# Reviewing a helical minibinder against a DUF937 domain

The binder covered a largely hydrophobic, helical surface on a DUF937 domain-containing protein from Bacteroidota. Leucine, isoleucine and phenylalanine side chains filled much of that surface, with polar residues and a short loop around them. The 94-residue minibinder rested two helices against it. All structures here were modeled, so every effect on binding is a prediction, not a measurement.

Target sequence: MFDEILNIVKSHLGGNPEVADALPQDQAGAVHDEIATHIQDGIKNQAAEEGGIGGLLSSLKDSLTSGSPVTGAIEGGLAATLASKFGLSPAITGAIAGALPGILQKFTNKVNDPDDESITPQSLESSLADKFKTDNK

Starting binder: NHMSKAGRIRELERQINNTAAMVVIVPVAIDMADEMYDDNVRRAAAAGSRGDRARYQRMARQGVEDYQMGVALFAELRVRYRELKAELRRVRNS

Structure prediction before any mutation:
């Protein structure tokens, strides 16, 4: 999953002139890695706060019906972390934070593409059946 | 409801962004459940007491349940996302 997030981060920010032109070339790879790490760690931290993975999933299902915002787990602290670790200016960190919704949508468009089978409910269901069928003995 | 066309578009865009965030979160949660299952199966096999083994086996079963919940939710989110995108297209073309 991390590699998929990282690839979307690289593609989206590399295609965004406001970020790509301002981001130092010698830092770009490490910055992309940090953004993907921040997204993944934010989700892990939110699961811990919700009483585990099941708590997080239940909360998301409730948010789907209520419309409550869920982006705080992903977005929180990113600009501060990038400024601290890479010395990036508020202009650059603001541009990256502003690009985050586009990153999320690009990922989502990829997983909803019928020609892209990397992450689908059917591939996940098949893995579940194979994995747990042999382990439930 | 007397929301302007532009206000309706902005609201749909907000809902699309929120749903897209969930579409990112849920596969990560599924991976976490898979890791929890694998880790606890391994720990159960290496457990030094019957009590520890039972606890690790219980955690592994929780991982299966969480994985299954995540897969079901992911399917729901994909449908919702497509519905929102289609509605946004309809509003823009109205």
């Amino acid at each position: 999953m991390f590699d998929e997030i990282l690839n979307i981060v690289k593609s989206h920010l590399g295609g965004n002139p406001e970020v790509a032109d301002a981001l130092p070339q010698d830092q770009a790879g490490a910055v992309h890695d940090e953004i993907a790490t921040h997204i993944q760690d934010g989700i892990k931290n939110q699961a811990a706060e919700e009483g585990g993975i099941g708590g997080l999933l239940s909360s998301l299902k409730d948010s789907l019906t209520s419309g409550s915002p869920v982006t705080g787990a992903i977005e929180g602290g990113l600009a501060a972390t990038l400024a601290s670790k890479f010395g990036l200016s508020p202009a650059i960190t603001g541009a990256i934070a502003g690009a985050l919704p586009g990153i999320l949508q690009k990922f989502t468009n990829k997983v909803n593409d019928p020609d892209d089978e990397s992450i689908t409910p059917q591939s996940l269901e098949s893995s579940l059946a194979d994995k747990f069928k042999t382990d439930n003995k | 409801n007397h929301m302007s066309k532009a206000g309706r578009i902005r609201e749909l865009e907000r809902q699309i962004n929120n749903t897209a965030a969930m579409v990112v979160i849920v596969p990560v949660a599924i991976d976490m459940a898979d890791e929890m299952y694998d880790d606890n199966v391994r720990r159960a096999a290496a457990a030094g007491s019957r009590g520890d083994r039972a606890r690790y086996q219980r955690m592994a079963r929780q991982g299966v349940e969480d994985y299954q919940m995540g897969v079901a939710l992911f399917a729901e989110l994909r449908v919702r996302y497509r519905e929102l995108k289609a509605e946004l297209r309809r509003v823009r073309n109205s």

Each round made two swaps in the baseline, the best design up to that point. Swapped residues belong to the binder, and the partners they touch belong to the target.

## 1. Binder Leu73 and Lys85

The first round put phenylalanine in place of Leu73 and leucine in place of Lys85, both on helix 2. Leu73 lay against the target's Leu57 and Lys61, while Lys85 had no lasting partner. The variant's predicted binding was on par with the baseline's.

Phe73 reached Leu60, Lys61 and Leu64 but left Leu57, and the binder's Glu76 lost its salt bridge to Lys61. Gains and losses may have canceled.

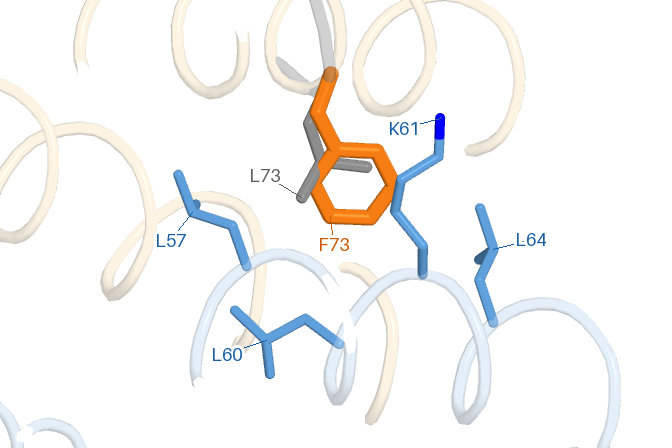
Phenylalanine in place of Leu73 beside target Leu57, Leu60, Lys61 and Leu64, with the old side chain gray, the new one orange and target residues blue. These views use one predicted model apiece and draw its polar contacts as dashes; only those that persist from model to model count as bonds in the text.

## 2. Binder Tyr37 and Tyr81

Tryptophan went in place of Tyr37, which touched Lys131 and Phe132 from helix 1, and isoleucine in place of Tyr81, which touched Thr108 and hydrogen-bonded to Asn109. Together they were predicted to be neutral for binding.

Trp37 kept only Lys131, and Ile81 only Thr108. The binder's Lys85 formed hydrogen bonds to Thr108 and Asn109, perhaps making up for the missing hydroxyl.

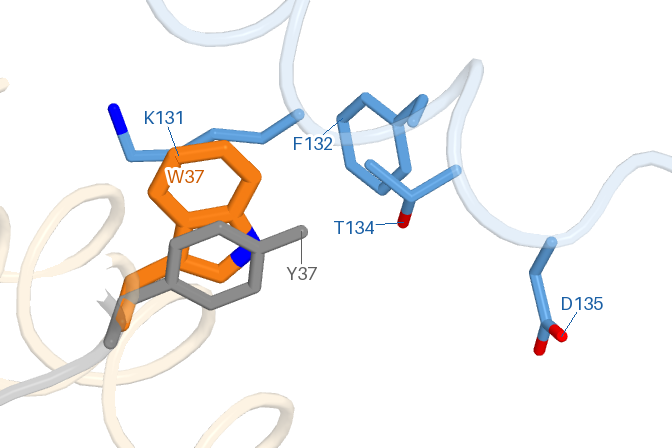
Tryptophan in place of Tyr37, with target Lys131, Phe132 and Asp135.

## 3. Binder Val24 and Ala29

On helix 1, alanine went in place of Val24, which met Leu104 and Phe107, and histidine in place of Ala29, which met Leu57. This binder was predicted to stick far worse than the baseline.

The model could not place it reliably. Histidine may have crowded a tight hydrophobic spot, or alanine may have left a cavity.

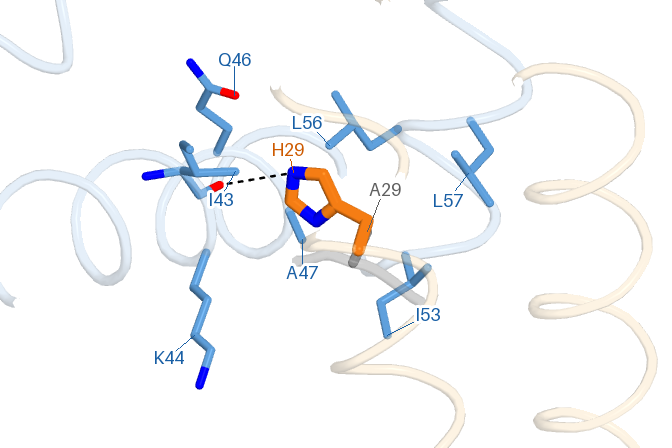
Histidine in place of Ala29, with target Ile43, Ile53, Leu56 and Leu57.

## 4. Binder Tyr67 and Phe74

Helix 2 received phenylalanine in place of Tyr67 and leucine in place of Phe74. Tyr67 hydrogen-bonded to the Leu124 backbone and touched Leu128, while Phe74 nestled among Val111, Ile119, Thr120, Pro121 and Leu124. The computed call on binding was flat.

Phe67 lay against Leu124 and Leu128, and Leu74 retained only Pro121. The contacts did not explain why so much lost packing cost so little.

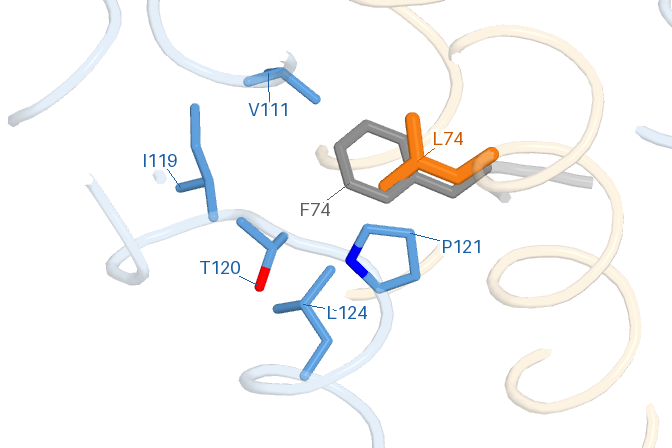
Leucine in place of Phe74, with target Val111, Ile119, Pro121 and Leu124.

## 5. Binder Asp34 and Met69

This round put glutamate in place of Asp34, salt-bridged to Lys131, and lysine in place of Met69, which leaned on Leu57. Modeled binding matched the baseline's.

Glu34 preserved the bridge, and Lys69 still touched Leu57 while hydrogen-bonding to Ser58 and the Gly54 backbone. Such bonds compete with water, which may explain their small return.

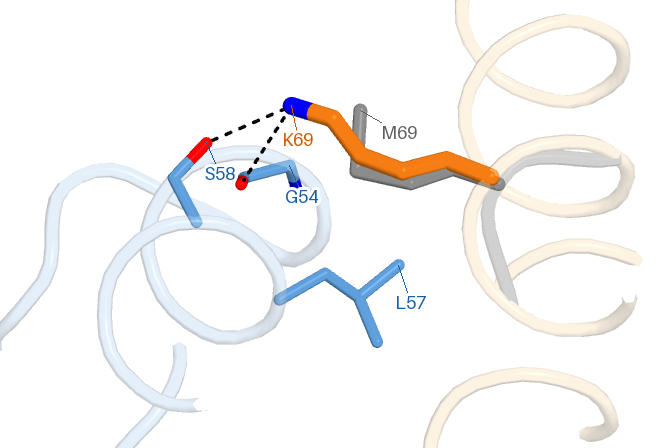
Lysine in place of Met69, with target Gly54, Leu57 and Ser58.

## 6. Binder Ala21 and Gln68

Methionine went in place of Ala21, which grazed Val70, Thr71, Ile74 and Leu104, and tryptophan in place of Gln68, which grazed Leu128. The pair was predicted to be detrimental to binding.

Met21 reached Val70, Glu75 and Leu104, and Trp68 reached Glu125 and Leu128. However, the binder's Ala20 came away from Leu104 and Gln105, and its Val23 from Phe107, suggesting that added bulk unseated helix 1.

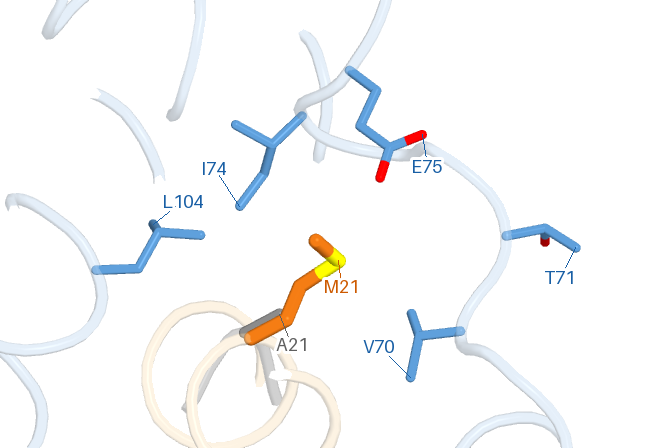
Methionine in place of Ala21, with target Val70, Glu75 and Leu104.

## 7. Binder Tyr37 and Asp38

Late in helix 1, methionine went in place of Tyr37, against Lys131 and Phe132, and leucine in place of Asp38, salt-bridged to Lys131. The binder was expected to stick as well as the baseline.

Met37 kept both partners and added Leu128, while Leu38 lay along Lys131. The lost bridge seemed dispensable, possibly because the binder's Asp34 also paired with that lysine.

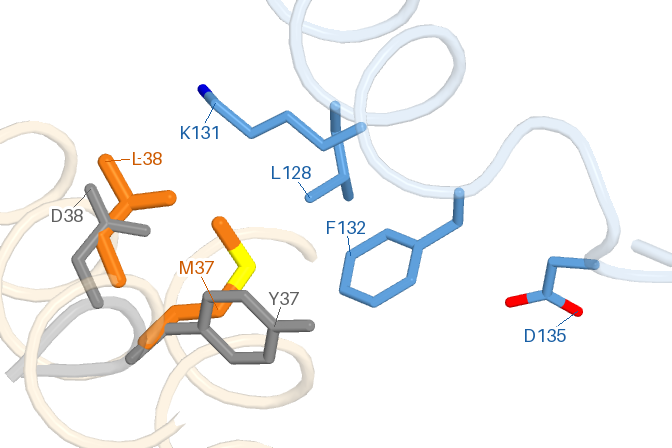
Methionine in place of Tyr37 and leucine in place of Asp38, with target Leu128, Lys131 and Phe132.

## 8. Binder Val26 and Met69

Alanine went in place of Val26 and glutamate in place of Met69; the old residues touched Leu57 from different helices. Predicted binding went up, and both swaps entered the baseline.

Ala26 only brushed Leu60, and Glu69 stayed against Leu57. The binder's Asn18 gained a hydrogen bond to Ser63, its Met22 reached Leu60 and its Ile25 reached Leu56. Helix 1 may have settled closer, and the acid may have suited nearby Lys61, but neither swap was tested alone.

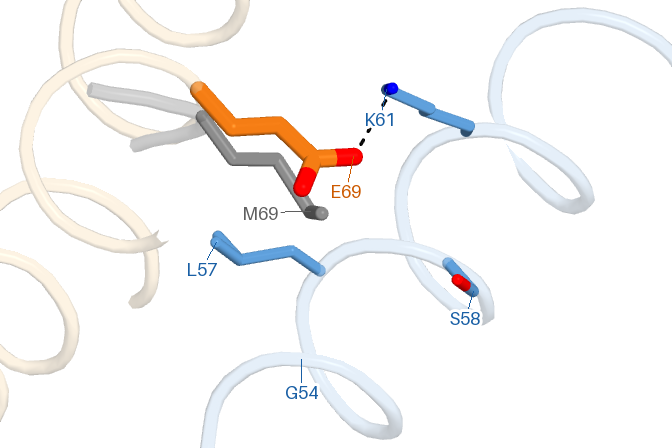
Glutamate in place of Met69, with target Leu57, Ser58 and Lys61.

## 9. Binder Ile16 and Val23

Helix 1 took leucine in place of Ile16, which skimmed Gln105, and threonine in place of Val23, which met Phe107 and Thr108. Computed binding was level with the baseline's.

Leu16 remained peripheral, and Thr23 kept Thr108 but not Phe107. Threonine's valine-like shape probably softened the change.

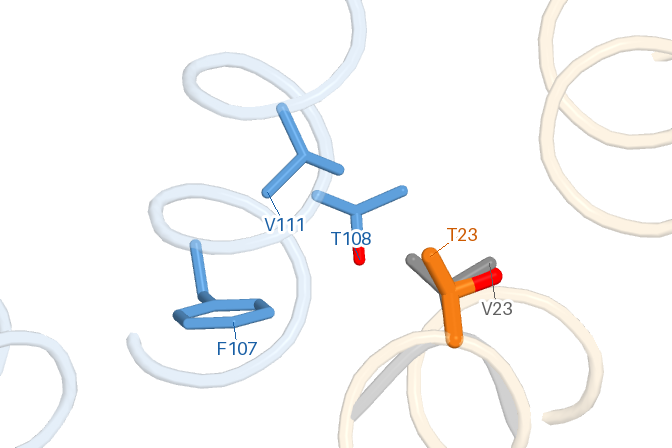
Threonine in place of Val23, with target Phe107, Thr108 and Val111.

## 10. Binder Ala26 and Tyr67

Valine returned in place of Ala26, which brushed Leu60, and leucine went in place of Tyr67, which touched Leu124 and Leu128 and bonded to the former's backbone. The swaps were predicted to be neutral.

Val26 regained Leu57, and Leu67 met Leu128 and Phe132. The binder's Asn18 lost Ser63 and its Met22 lost Leu60 without evident cost, hinting that Glu69 had mattered more in round 8.

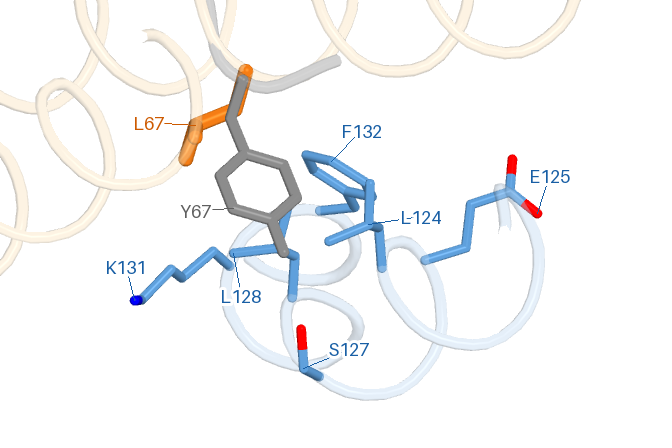
Leucine in place of Tyr67, with target Leu124, Leu128 and Phe132.

## 11. Binder Asp66 and Arg82

Helix 2 took glutamine in place of Asp66, against Ile53, and glutamate in place of Arg82, hydrogen-bonded to Asn112. This binder was modeled as sticking about as well as the baseline.

Both partners were retained. An asparagine amide can donate or accept hydrogen bonds, which likely let it tolerate the charge reversal.

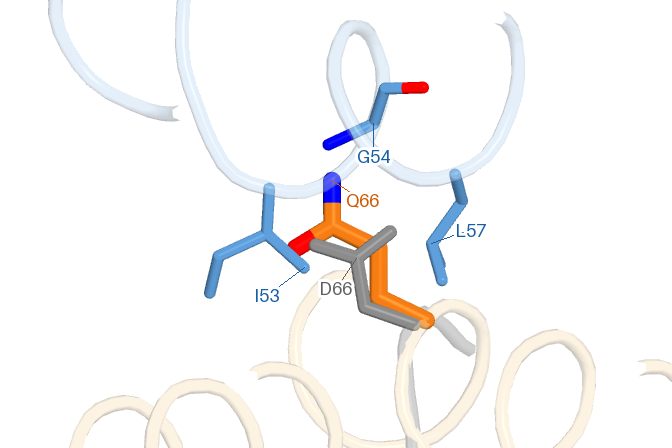
Glutamine in place of Asp66, with target Ile53, Gly54 and Leu57.

## 12. Binder Asn17 and Tyr81

Valine went in place of Asn17, hydrogen-bonded to Gln105, and leucine in place of Tyr81, which touched Thr108 and bonded to Asn109. Predicted binding went down.

Val17 made only glancing contacts, Leu81 kept Thr108, and the binder's Ala20 lost its backbone bond to Thr108. Round 2 had shed the same hydrogen bonds harmlessly, so the cause may have been valine's poor fit to a polar site.

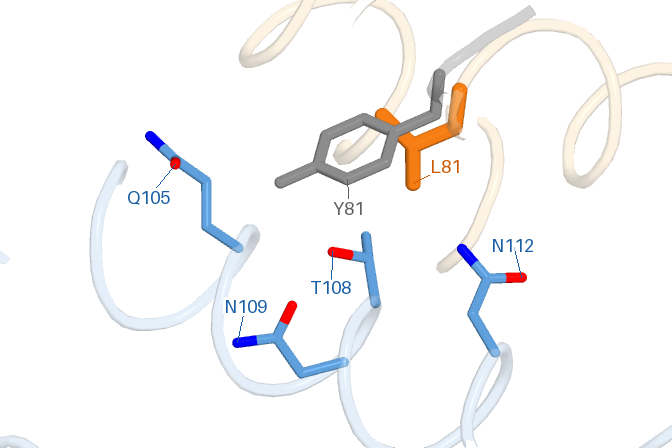
Leucine in place of Tyr81, with target Thr108, Asn109 and Asn112.

## 13. Binder Ile16 and Arg78

Threonine went in place of Ile16, at the fringe near Gln105, and glycine in place of Arg78, which touched Pro121 and hydrogen-bonded to Asn112 and the Val111 backbone. Expected binding was on par with the baseline's.

Thr16 stayed marginal, and Gly78 scarcely reached Asn112. The arginine's bonds apparently contributed little net energy.

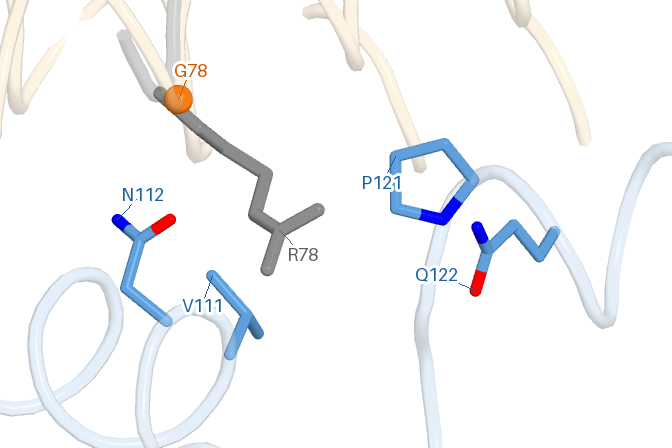
Glycine in place of Arg78, with target Val111, Asn112 and Pro121.

## 14. Binder Arg14 and Asp66

This round put histidine in place of Arg14, hydrogen-bonded to the backbone of Gly67 in the target's loop, and lysine in place of Asp66, against Ile53. The combination was predicted to harm binding.

His14 found no regular partner, while Lys66 touched Ile53 and Gly54. Either the lost loop bond or the new positive charge could have been responsible.

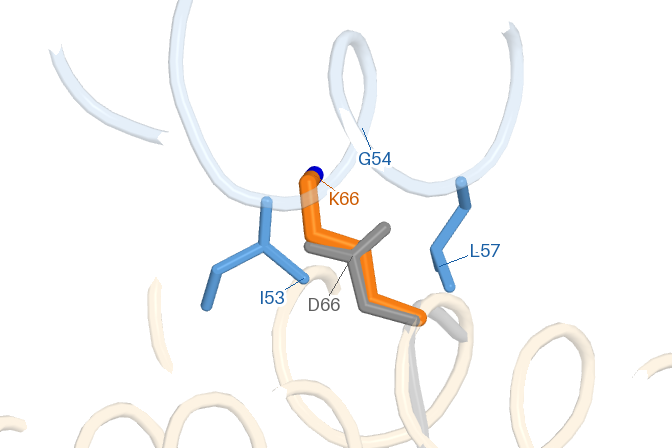
Lysine in place of Asp66, with target Ile53, Gly54 and Leu57.

## 15. Binder Met22 and Ile30

Helix 1 received isoleucine in place of Met22, which lay among Leu60, Ser63, Leu64 and Val70, and tyrosine in place of Ile30, which met Leu124. The binder was predicted to stick much worse than the baseline.

No trustworthy bound arrangement emerged. Branched isoleucine may not have fitted where flexible methionine did, or tyrosine may have been too large.

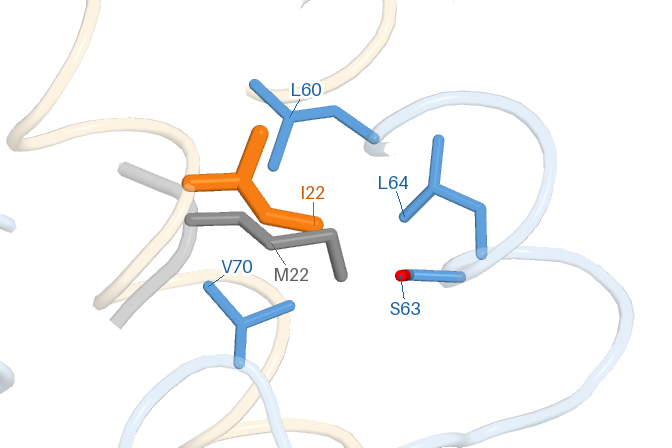
Isoleucine in place of Met22, with target Leu60, Ser63, Leu64 and Val70.

## 16. Binder Ala29 and Leu73

Isoleucine went in place of both Ala29, which lightly touched Ile53, Leu56 and Leu57, and Leu73, which met Leu57, Leu60 and Lys61. Computed binding was sharply down.

Ile29 pressed against its neighbors and Ile73 left Lys61, while the binder's Arg14, Val23 and Ile25 lost contacts farther away. Taken with round 3, this suggested that position 29 had little spare room.

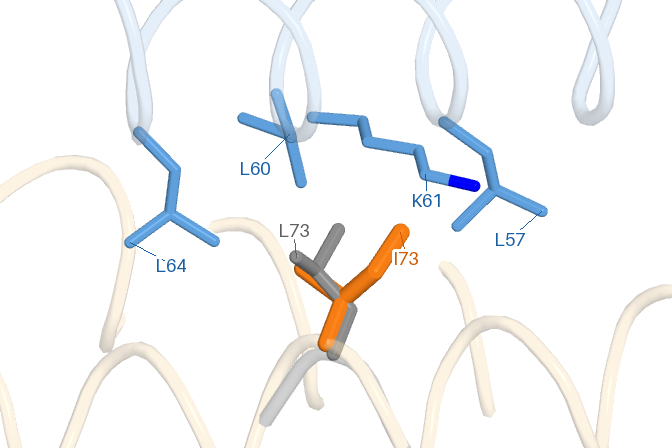
Isoleucine in place of Leu73, with target Leu57, Leu60 and Lys61.

## 17. Binder Ile25 and Ala45

On helix 1, methionine went in place of Ile25, set among Ile43, Leu56, Leu60, Val70 and Ile74, and arginine in place of Ala45, which had no stable partner. Predicted binding was stronger than the baseline's, and both swaps were carried forward.

Met25 kept those partners except Leu56, Arg45 just reached Asp135, and the binder's Ala21 settled on Thr71. Methionine's flexibility may have eased the fit, or arginine may have offset the repulsion between the binder's Asp38 and the target's Asp135.

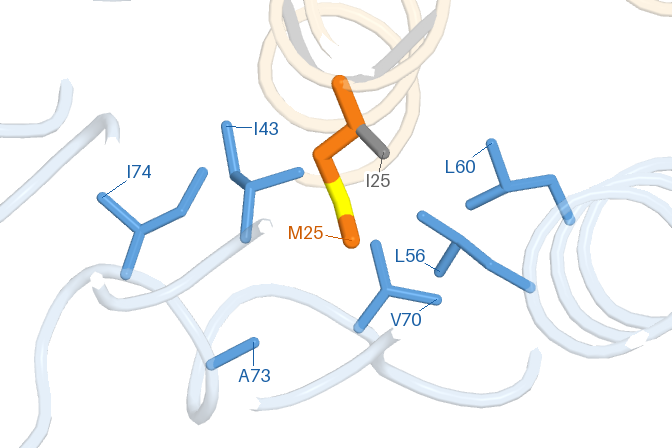
Methionine in place of Ile25, with target Ile43, Leu56, Leu60, Val70 and Ile74.

## 18. Binder Asn18 and Phe74

Glutamine went in place of Asn18, which touched Pro69 and hydrogen-bonded to Ser63 and the backbones of Ser68 and Val70. Leucine again went in place of Phe74, in the pocket spanning Val111 to Leu124. The pair was predicted to be highly detrimental.

Gln18 retained only Pro69, and Leu74 only Pro121. Since Leu74 had been tolerated in round 4, the likelier cause was an amide too long to bond with the loop.

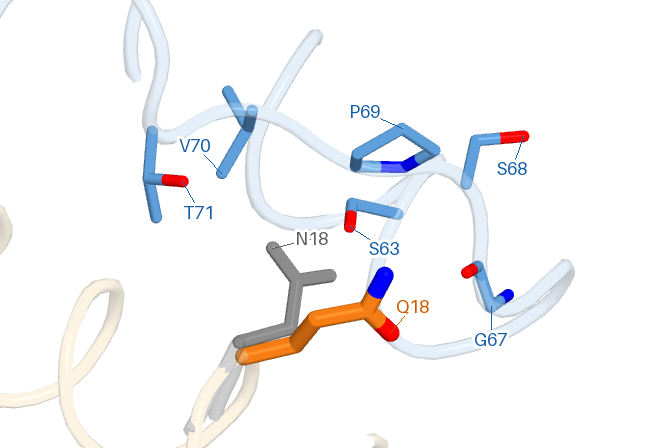
Glutamine in place of Asn18, with target Ser63, Ser68, Pro69 and Val70.

## 19. Binder Asn18 and Ala20

Leucine went in place of the loop-bonded Asn18, and serine in place of Ala20, which met Leu104 and Gln105 and bonded to Thr108 through its backbone. This binder was expected to stick far worse than the baseline.

Leu18 touched Pro69 without any hydrogen bonds, and Ser20 traded Leu104 for packing on Thr108. Losing the loop bonds again seemed the likeliest cause, though serine may have contributed.

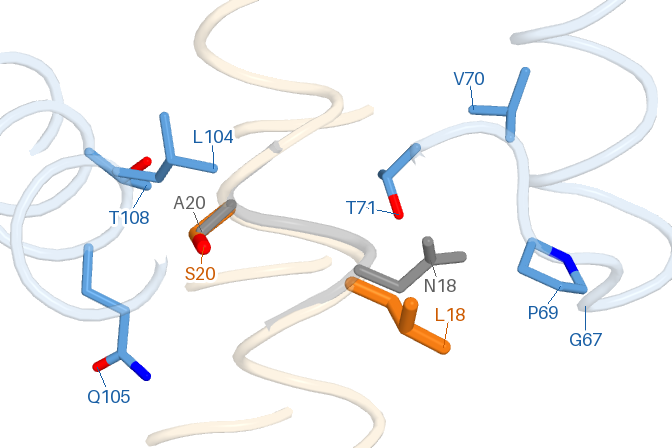
Leucine in place of Asn18 and serine in place of Ala20, with target Pro69, Val70, Leu104 and Thr108.

## The final design

The best design came from round 17 and carried Met25, Ala26, Arg45 and Glu69. Its predicted binding was far better than the start's, and its interface was modeled with confidence. In that model, Glu69 formed a salt bridge with the target's Lys61.

Final binder: NHMSKAGRIRELERQINNTAAMVVMAPVAIDMADEMYDDNVRRARAAGSRGDRARYQRMARQGVEDYQEGVALFAELRVRYRELKAELRRVRNS

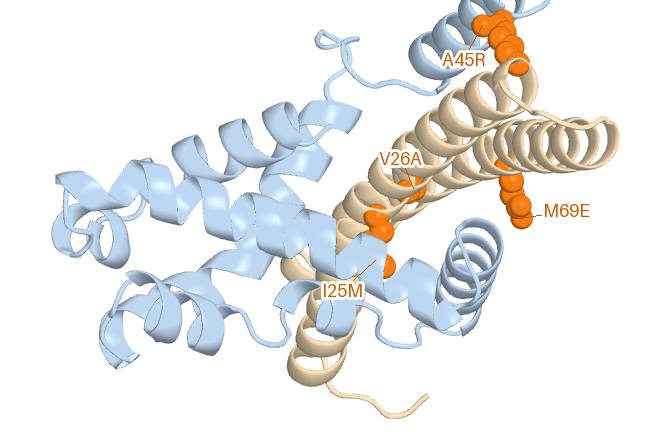
The final complex, with the target pale blue, the binder pale orange and side chains that differ from the start as orange spheres.

## What this target wants

Because swaps came in pairs, single-position preferences remain inferences. The predictions favored asparagine at binder position 18, bonded to the target's Ser68 and Val70 backbones. Behind it, they favored a snug hydrophobic face on helix 1: methionine at 22 and 25, valine at 24, isoleucine at 30, and alanine at 20, 21 and 29. Arg14 and Asn17 appeared worth keeping as polar supports.

On helix 2, the predictions favored glutamate at 69 near the target's Lys61, with leucine or phenylalanine at 73. Binder positions 67 and 74 accepted other hydrophobic side chains, and 16, 34, 37, 38, 78 and 82 tolerated change without gain.

The models argued against replacing Asn18 or enlarging the binder at 21, 29 or 30. They favored an undisturbed fit of helix 1 over extra contacts.